The target was the bacterial DNA mismatch endonuclease Vsr.

Target sequence: MTDIWSREKRSEVMSLIRSRGNKATELRLIDIFREFGITGWRRNHPLLGKPDFTFRHGKVVVFVDGCFWHGCPKYYRRPSSNQKFWDTKIASNRKRDRRVGRELRREGWKVVRIWQHQLVKAAGVAGRVIRALELK

Starting nanobody, numbered sequentially along the chain: QGQLVESGGGLVQPGGSLRLSCADAGSTSGSPILAWYRQAPGKERELVARIIIGVIIDYADFVKGRFTISRDNAKSTLYLQMNSLKPEDTAMYYCARVTRVGAGGRRYWGQGTRVTVSA

In silico complex, binder last:
């Protein structure tokens, strides 16, 4: 079966899809932060793994993981086509997520990972971030 | 900002119980953290228990199992039920509230209520 996209094109398309999903989830999380009085976050702070949000004074980073791209246990559905490619991609993402988390923690950061589907429960998300910010 | 007023302290024998109350006018704002702290003479204030956004409850290791933090939403009152009290629990107990978490956050305190555990 001949793949109609080059490796470079596929990588570019995947990056665009992640960017669109992250923007919607980032905006939702900003609303949650504002609702619960959570301040001092920065977007796009240059750290390993490019966290969605960083709290520098509390050394907390927040990642919002897309359920498809990171293989969410609850909602991930294995695609019906290109299964080897997607299985490999999900496994690589998970391995990278674990490595990034270990290294950030080794550097003193607290790491909060939130699945995209969890954003509907604002209080739960806010509570996890608040708890991390209060650990010193 | 609201006013925090603690009550319910007193003198008790070891093994006794007390219930502390904190009237919190700021509860209408949905403060993200409500807590009890304590301070023994010559020591730093230390966390005893806290409620985060009305849902998550944390206890200091030294009080787990003996104390229970709770809140009555209708009365805007925070409670600390203290059982099996020990002489080491002797301290001034403070209700605390945090209205912002992260940069620029401040912890607001009441005046405190004294607890003395003595044979």
């Amino acid at each position: 079966m001949t793949d109609i996209w080059s490796r470079e094109k596929r990588s570019e398309v995947m990056s665009l899809i992640r960017s669109r999903g992250n923007k919607a989830t980032e905006l939702r999380l900003i609303d949650i932060f504002r609702e619960f009085g959570i301040t001092g976050w920065r977007r796009n702070h240059p750290l390993l793994g490019k966290p969605d949000f960083t709290f520098r004074h509390g050394k907390v980073v927040v990642f919002v993981d897309g359920c498809f791209w990171h293989g969410c246990p609850k909602y991930y559905r294995r695609p019906s086509s290109n299964q080897k490619f997607w299985d490999t991609k999900i496994a690589s993402n998970r391995k990278r997520d674990r490595r990034v988390g270990r290294e950030l923690r080794r550097e003193g950061w607290k790491v909060v990972r939130i699945w995209q589907h969890q954003l509907v429960k604002a209080a739960g998300v806010a509570g996890r971030v608040i708890r991390a910010l209060e650990l010193k | 900002q609201g006013q925090l007023v603690e009550s319910g302290g007193g003198l008790v024998q070891p093994g006794g119980s007390l219930r502390l109350s904190c009237a919190d006018a700021g509860s209408t704002s949905g403060s993200p953290i409500l807590a009890w702290y304590r301070q023994a003479p010559g020591k730093e204030r230390e966390l005893v228990a806290r409620i985060i956004i009305g849902v998550i409850i944390d206890y200091a290791d030294f009080v787990k199992g003996r104390f229970t933090i709770s809140r009555d939403n209708a009365k805007s009152t925070l409670y600390l039920q203290m059982n099996s009290l020990k002489p080491e629990d002797t301290a001034m107990y403070y209700c605390a509230r945090v209205t912002r978490v992260g940069a620029g956050g401040r912890r607001y305190w009441g005046q405190g209520t004294r607890v003395t555990v003595s044979a």

All structures and changes in binding described here were predicted, not measured.

The first candidate combined P32V in the nanobody's CDR1 with G104E in CDR3. Pro32 had only grazed the target's Phe36 and Ile130, and Gly104 had made no lasting contact. The variant was predicted to bind far more avidly than the starting design and became the template for further replacements. Val32 packed against both hydrophobic residues, while Glu104 lay against the target's Thr39 and hydrogen-bonded to it through its backbone. Either replacement could have supplied the gain.

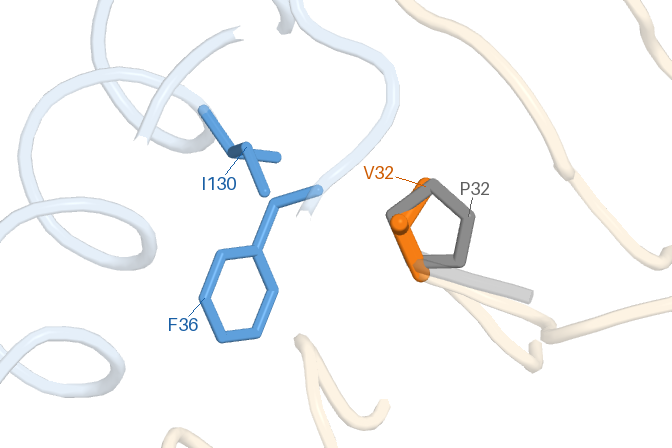
P32V beside the target's Phe36 and Ile130, with the old side chain gray, the new one orange and target residues blue. Throughout, dashed lines are the polar contacts of just the one model drawn; a bond that most other predictions lack is treated as absent in the text.

G102V changed a CDR3 glycine that lightly touched the target's Thr39, His57, Leu133 and Glu134. Our calculations indicated that it strongly disfavored complex formation, so the template was kept. No reliable pose emerged; the loop may have needed glycine's small size or flexibility.

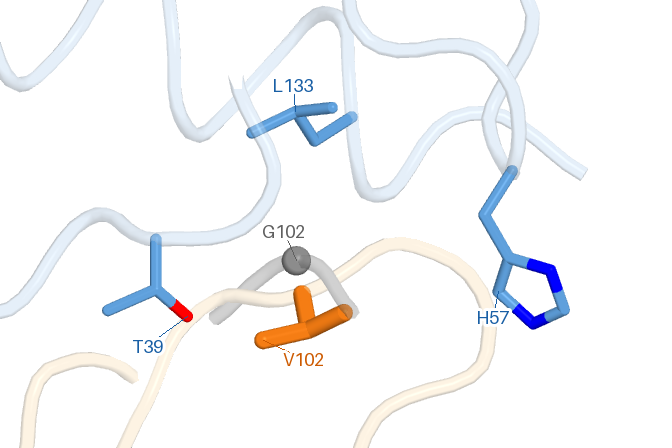
G102V near the target's Thr39, His57 and Leu133.

V32N with G102Y replaced the same glycine and the valine resting on the target's Phe36 and Ile130. Versus the template, the pair bound worse in the model. Asn32 kept Ile130 but traded packing on Phe36 for a hydrogen bond to its backbone. Tyr102 packed against the target's Thr39, Gly40, His57, Gly58 and Leu133, hydrogen-bonding to the His57 and Gly58 backbones. However, the binder's Val101 lost its backbone pairing with Thr39, and the losses perhaps outweighed the additions.

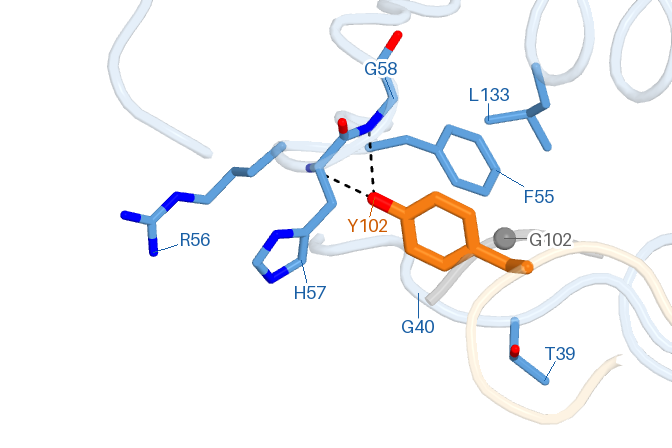
G102Y among the target's Thr39, Gly40, His57, Gly58 and Leu133.

V32W was then paired with I53Y, at a CDR2 isoleucine that shared the target's Phe36 with Val32 and also touched Ala123 and Gly127. Relative to the template, the modelled pair seemed to disfavor complex formation greatly. It could not be placed with confidence, possibly because two aromatic rings overcrowded this patch.

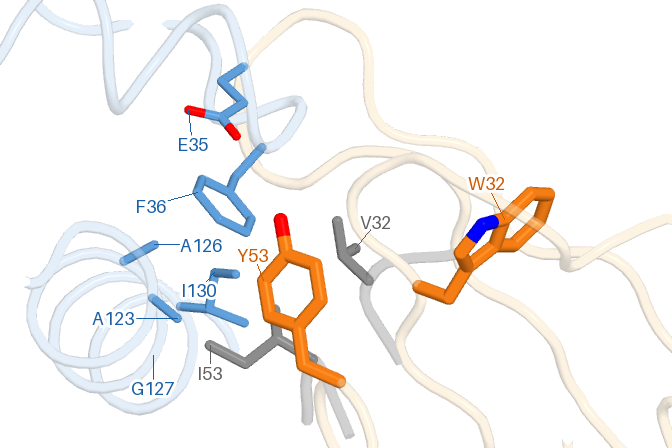
I53Y and V32W laid onto the template's pose, near the target's Phe36, Ala123, Gly127 and Ile130.

Another candidate combined I52N with G102E. Ile52 had packed against the target's Ile130 and Arg131, while Gly102 made only glancing contacts. This variant was expected to bind far less avidly than the template. It gave no dependable pose, and either lost hydrophobic packing or the missing glycine could have been responsible.

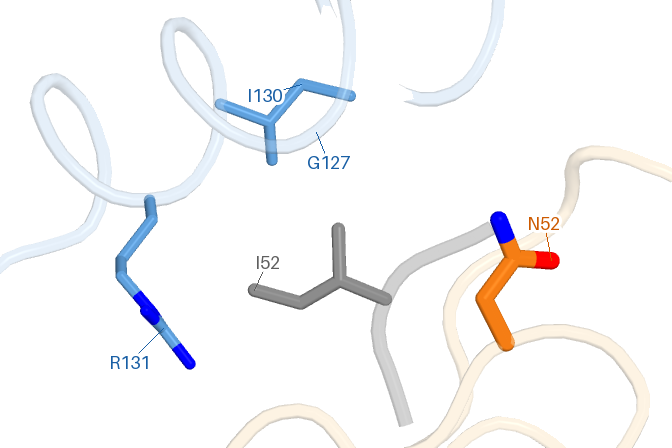
I52N laid onto the template's pose, beside the target's Gly127, Ile130 and Arg131.

D58E lengthened the CDR2 side chain that formed a salt bridge with the target's Arg131. Our calculations indicated that it disfavored complex formation. Glu58 kept the bridge and added packing, but the binder's Arg50 lost both its proximity to Arg131 and its hydrogen bond to the target's Glu134 backbone. The shorter acid may have fitted this charged cluster better.

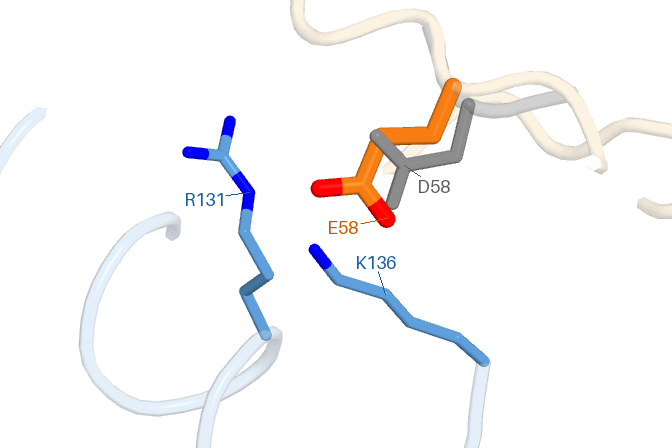
D58E near the target's Arg131 and Lys136.

V101I and G105R were tested together. Val101 had paired its backbone with the target's Gly37 and Thr39 and packed against Ile38, Ile130 and Glu134; Gly105 had brushed Thr39. Predicted binding was far worse than the template's. Ile101 retained valine's contacts and added Leu133. Arg105 formed a salt bridge with Glu134, but the binder's Arg107 lost its own, and Ile52 came away from the target's Arg131. The new arginine apparently just displaced an existing partner.

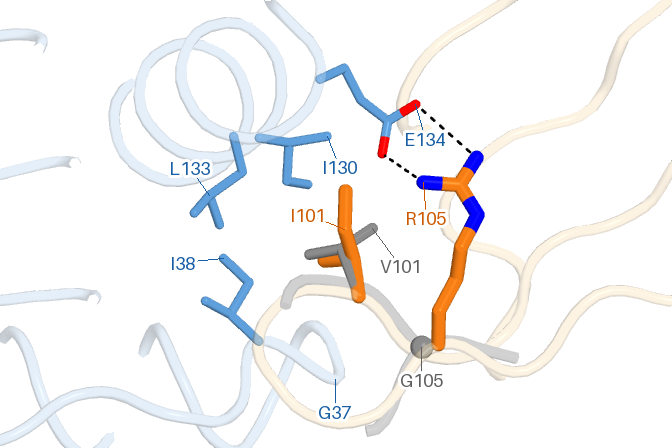
V101I and G105R with the target's Gly37, Ile38, Ile130, Leu133 and Glu134.

I52Y placed an aromatic ring where isoleucine had met the target's Ile130 and Arg131. Relative to the template, it appeared in the calculations to disfavor the complex strongly. No trustworthy pose was found, which suggested that tyrosine fitted poorly against this helix.

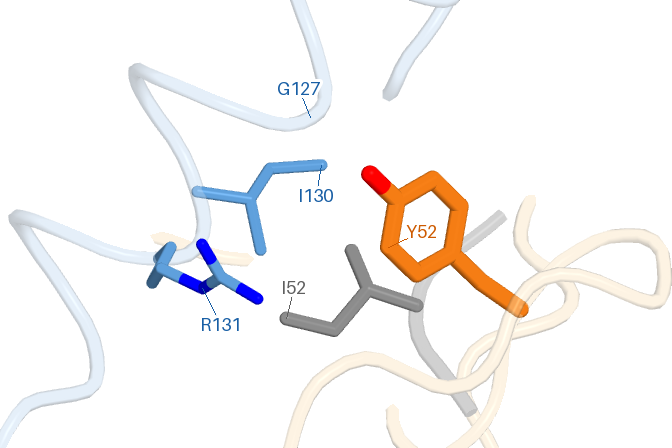
I52Y laid onto the template's pose, beside the target's Gly127, Ile130 and Arg131.

I57Q changed a CDR2 residue that scarcely reached the target's Arg131. The variant was predicted to bind less avidly than the template. Gln57 remained just as peripheral, and although the binder's Glu104 stopped packing on the target's Thr39, the contacts offered no clear explanation.

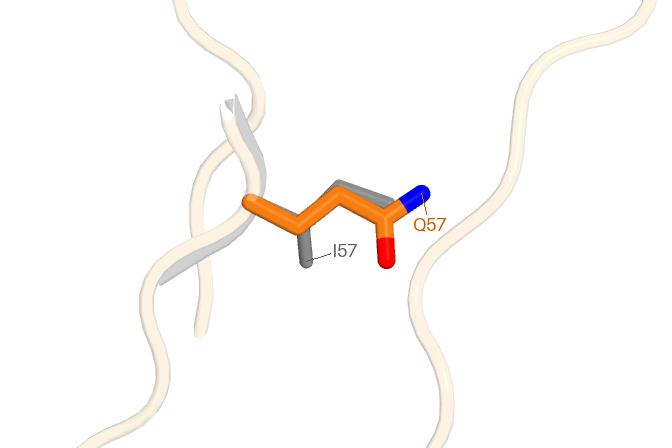
I57Q, with no target residue close enough to draw.

G102R introduced a long, positive side chain at the glycine bordering the target's Thr39, His57, Leu133 and Glu134. Our calculations indicated that it strongly disfavored complex formation. As with valine, the pose was uncertain, again suggesting a need for glycine.

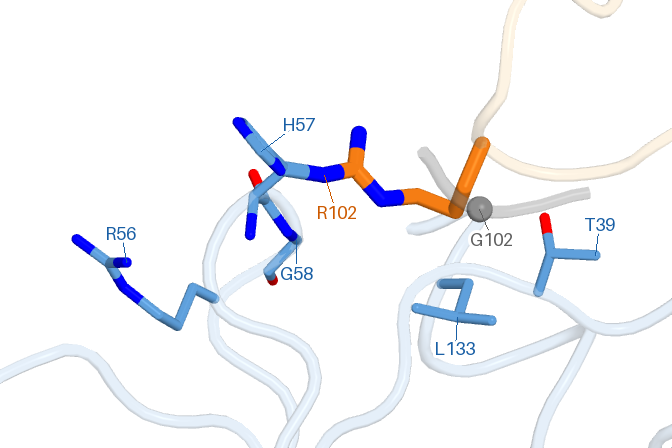
G102R near the target's Thr39, Arg56, His57, Gly58 and Leu133.

V55G removed a CDR2 side chain that had no consistent target contact. Versus the template, it bound better in the model, and this candidate became the new template. Gly55 made no stable contact either, but its neighbors gained packing on the target's helix: Ile52 on Gly127, Ile56 on Arg128 and Asp58 on Arg131. Ile53 left the target's Ala123. Glycine probably let the loop settle more closely.

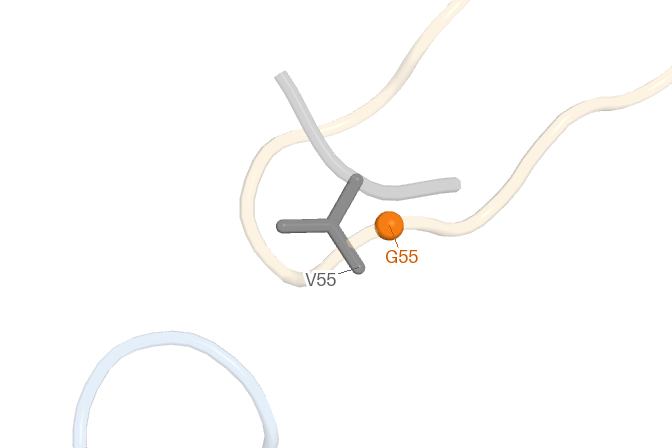
V55G, with no target residue close enough to draw.

V101I was next made alone, enlarging the valine that lay against the target's Ile38, Ile130 and Glu134. Relative to the new template, it was computed to disfavor complex formation. Ile101 kept its backbone bonds but exchanged Ile38 for Leu133. The binder's Arg50 gained a salt bridge with Glu134, while Ala103 lost its backbone pairing with the target's Thr39. One extra carbon may have nudged CDR3 out of alignment.

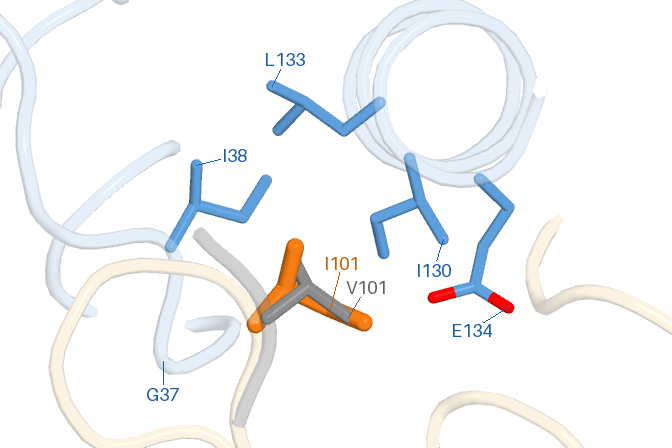
V101I among the target's Gly37, Ile38, Ile130, Leu133 and Glu134.

I52Y was also combined with G54L. Ile52 now rested on the target's Gly127, Ile130 and Arg131, and Gly54 skimmed Ala123 and Gly124. The variant was expected to bind far less avidly than the template. Tyr52 exchanged Gly127 for Glu134, and Leu54 packed on Ala123 and Gly124, but the binder's Ile56 lost Gly127 and Arg128. The added bulk plausibly lifted part of CDR2 off the helix.

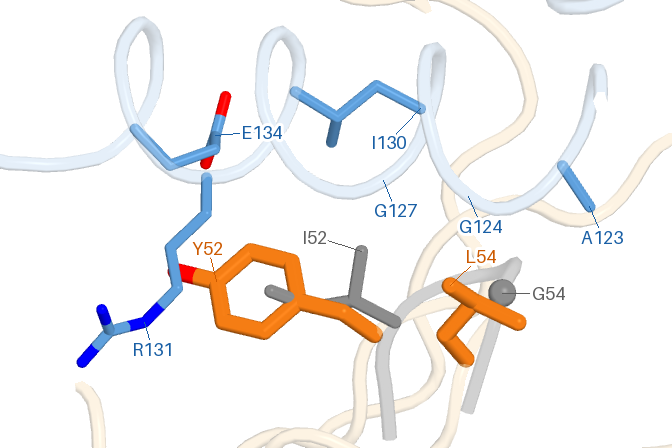
I52Y and G54L along the target's Ala123, Gly124, Gly127, Ile130, Arg131 and Glu134.

R100N with V101H replaced an arginine that grazed the target's Gly37 and Thr39 and the valine whose backbone paired with both. Our calculations indicated that the pair strongly disfavored complex formation. Asn100 hydrogen-bonded to the target's Phe36 backbone, but His101 only brushed Gly37, and the binder's Ala103 and Glu104 each lost a bond to Thr39. Histidine may not have fitted valine's niche, though its effect was not isolated.

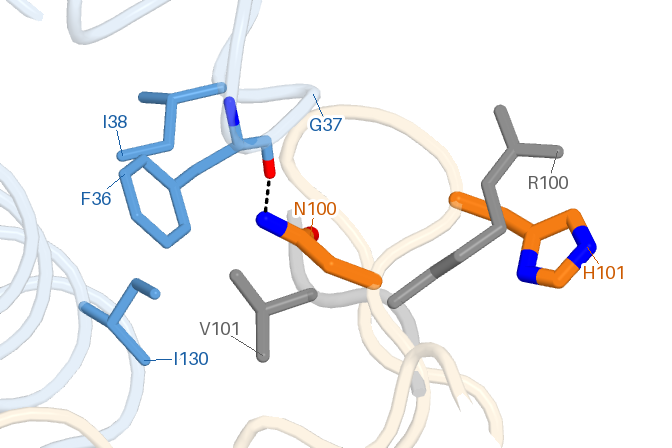
V101H and R100N near the target's Phe36, Gly37, Ile38 and Ile130, with the template laid onto the new pose.

V101Q with G102W changed that valine and the adjacent glycine, whose backbone now hydrogen-bonded to the target's His57. Versus the template, modelled binding was far worse. The pose shifted: Gln101 held no lasting contact, Trp102 lay on the target's Ile130 and Leu133, and Ala103 lost its bonds to the target's Thr39. Tryptophan seemed to occupy the hydrophobic patch without preserving the backbone pairing.

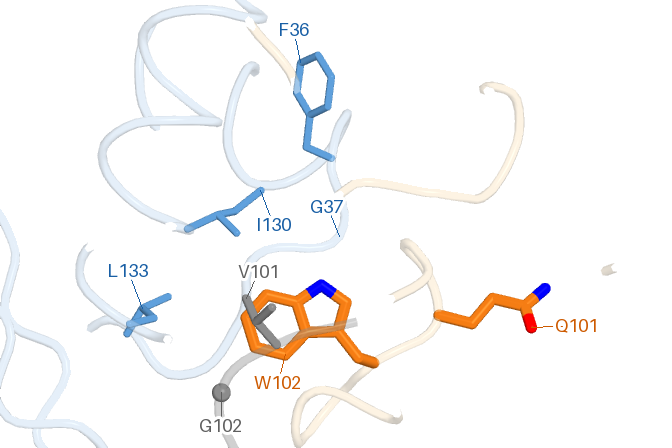
V101Q and G102W near the target's Phe36, Gly37, Ile130 and Leu133, with the template laid onto the new pose.

A103E changed a residue that held the target's Thr39 through backbone hydrogen bonds. It was predicted to leave complex formation essentially unaffected, and the template was retained. Glu103 kept those bonds and added packing against the target's His57, suggesting that the backbone mattered more here than the side chain.

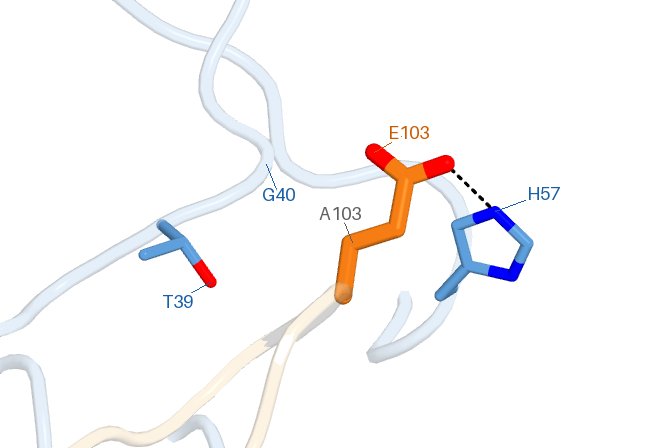
A103E beside the target's Thr39, Gly40 and His57.

The best design carried P32V, V55G and G104E. Its interface was confidently modelled, and it was predicted to bind far better than the starting nanobody.

Final sequence: QGQLVESGGGLVQPGGSLRLSCADAGSTSGSVILAWYRQAPGKERELVARIIIGGIIDYADFVKGRFTISRDNAKSTLYLQMNSLKPEDTAMYYCARVTRVGAEGRRYWGQGTRVTVSA

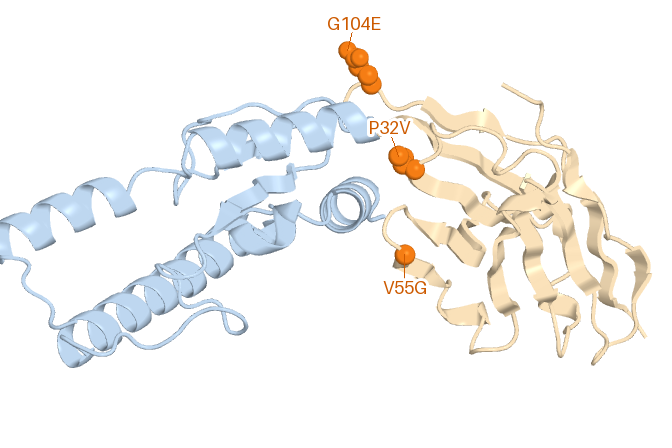
The final complex, with the target pale blue, the binder pale orange and side chains that differ from the start as orange spheres.

The predictions favored a binder whose CDR3 backbone, at positions 101, 103 and 104, hydrogen-bonded to the target's Gly37–Thr39 loop. Valine at 101 and glycine at 102 outperformed every candidate that replaced them, whereas 103 accepted alanine or glutamate. Glu104 was favored in combination with Val32.

Against the target's Phe36 and its helix from Gly127 to Glu134, the models preferred the aliphatic side chains of Val32, Ile33, Ile52, Ile53 and Ile56, with glycine at 55. The binder's Asp58 and Arg107 supplied salt bridges to Arg131 and Glu134, respectively. Candidates with aromatic or polar replacements at the aliphatic positions tested, a longer acid at 58 or a competing arginine at 105 were disfavored, though several carried two changes. New contacts generally did not improve predicted binding when they came at the expense of CDR3's backbone pairing or CDR2's close fit to the helix.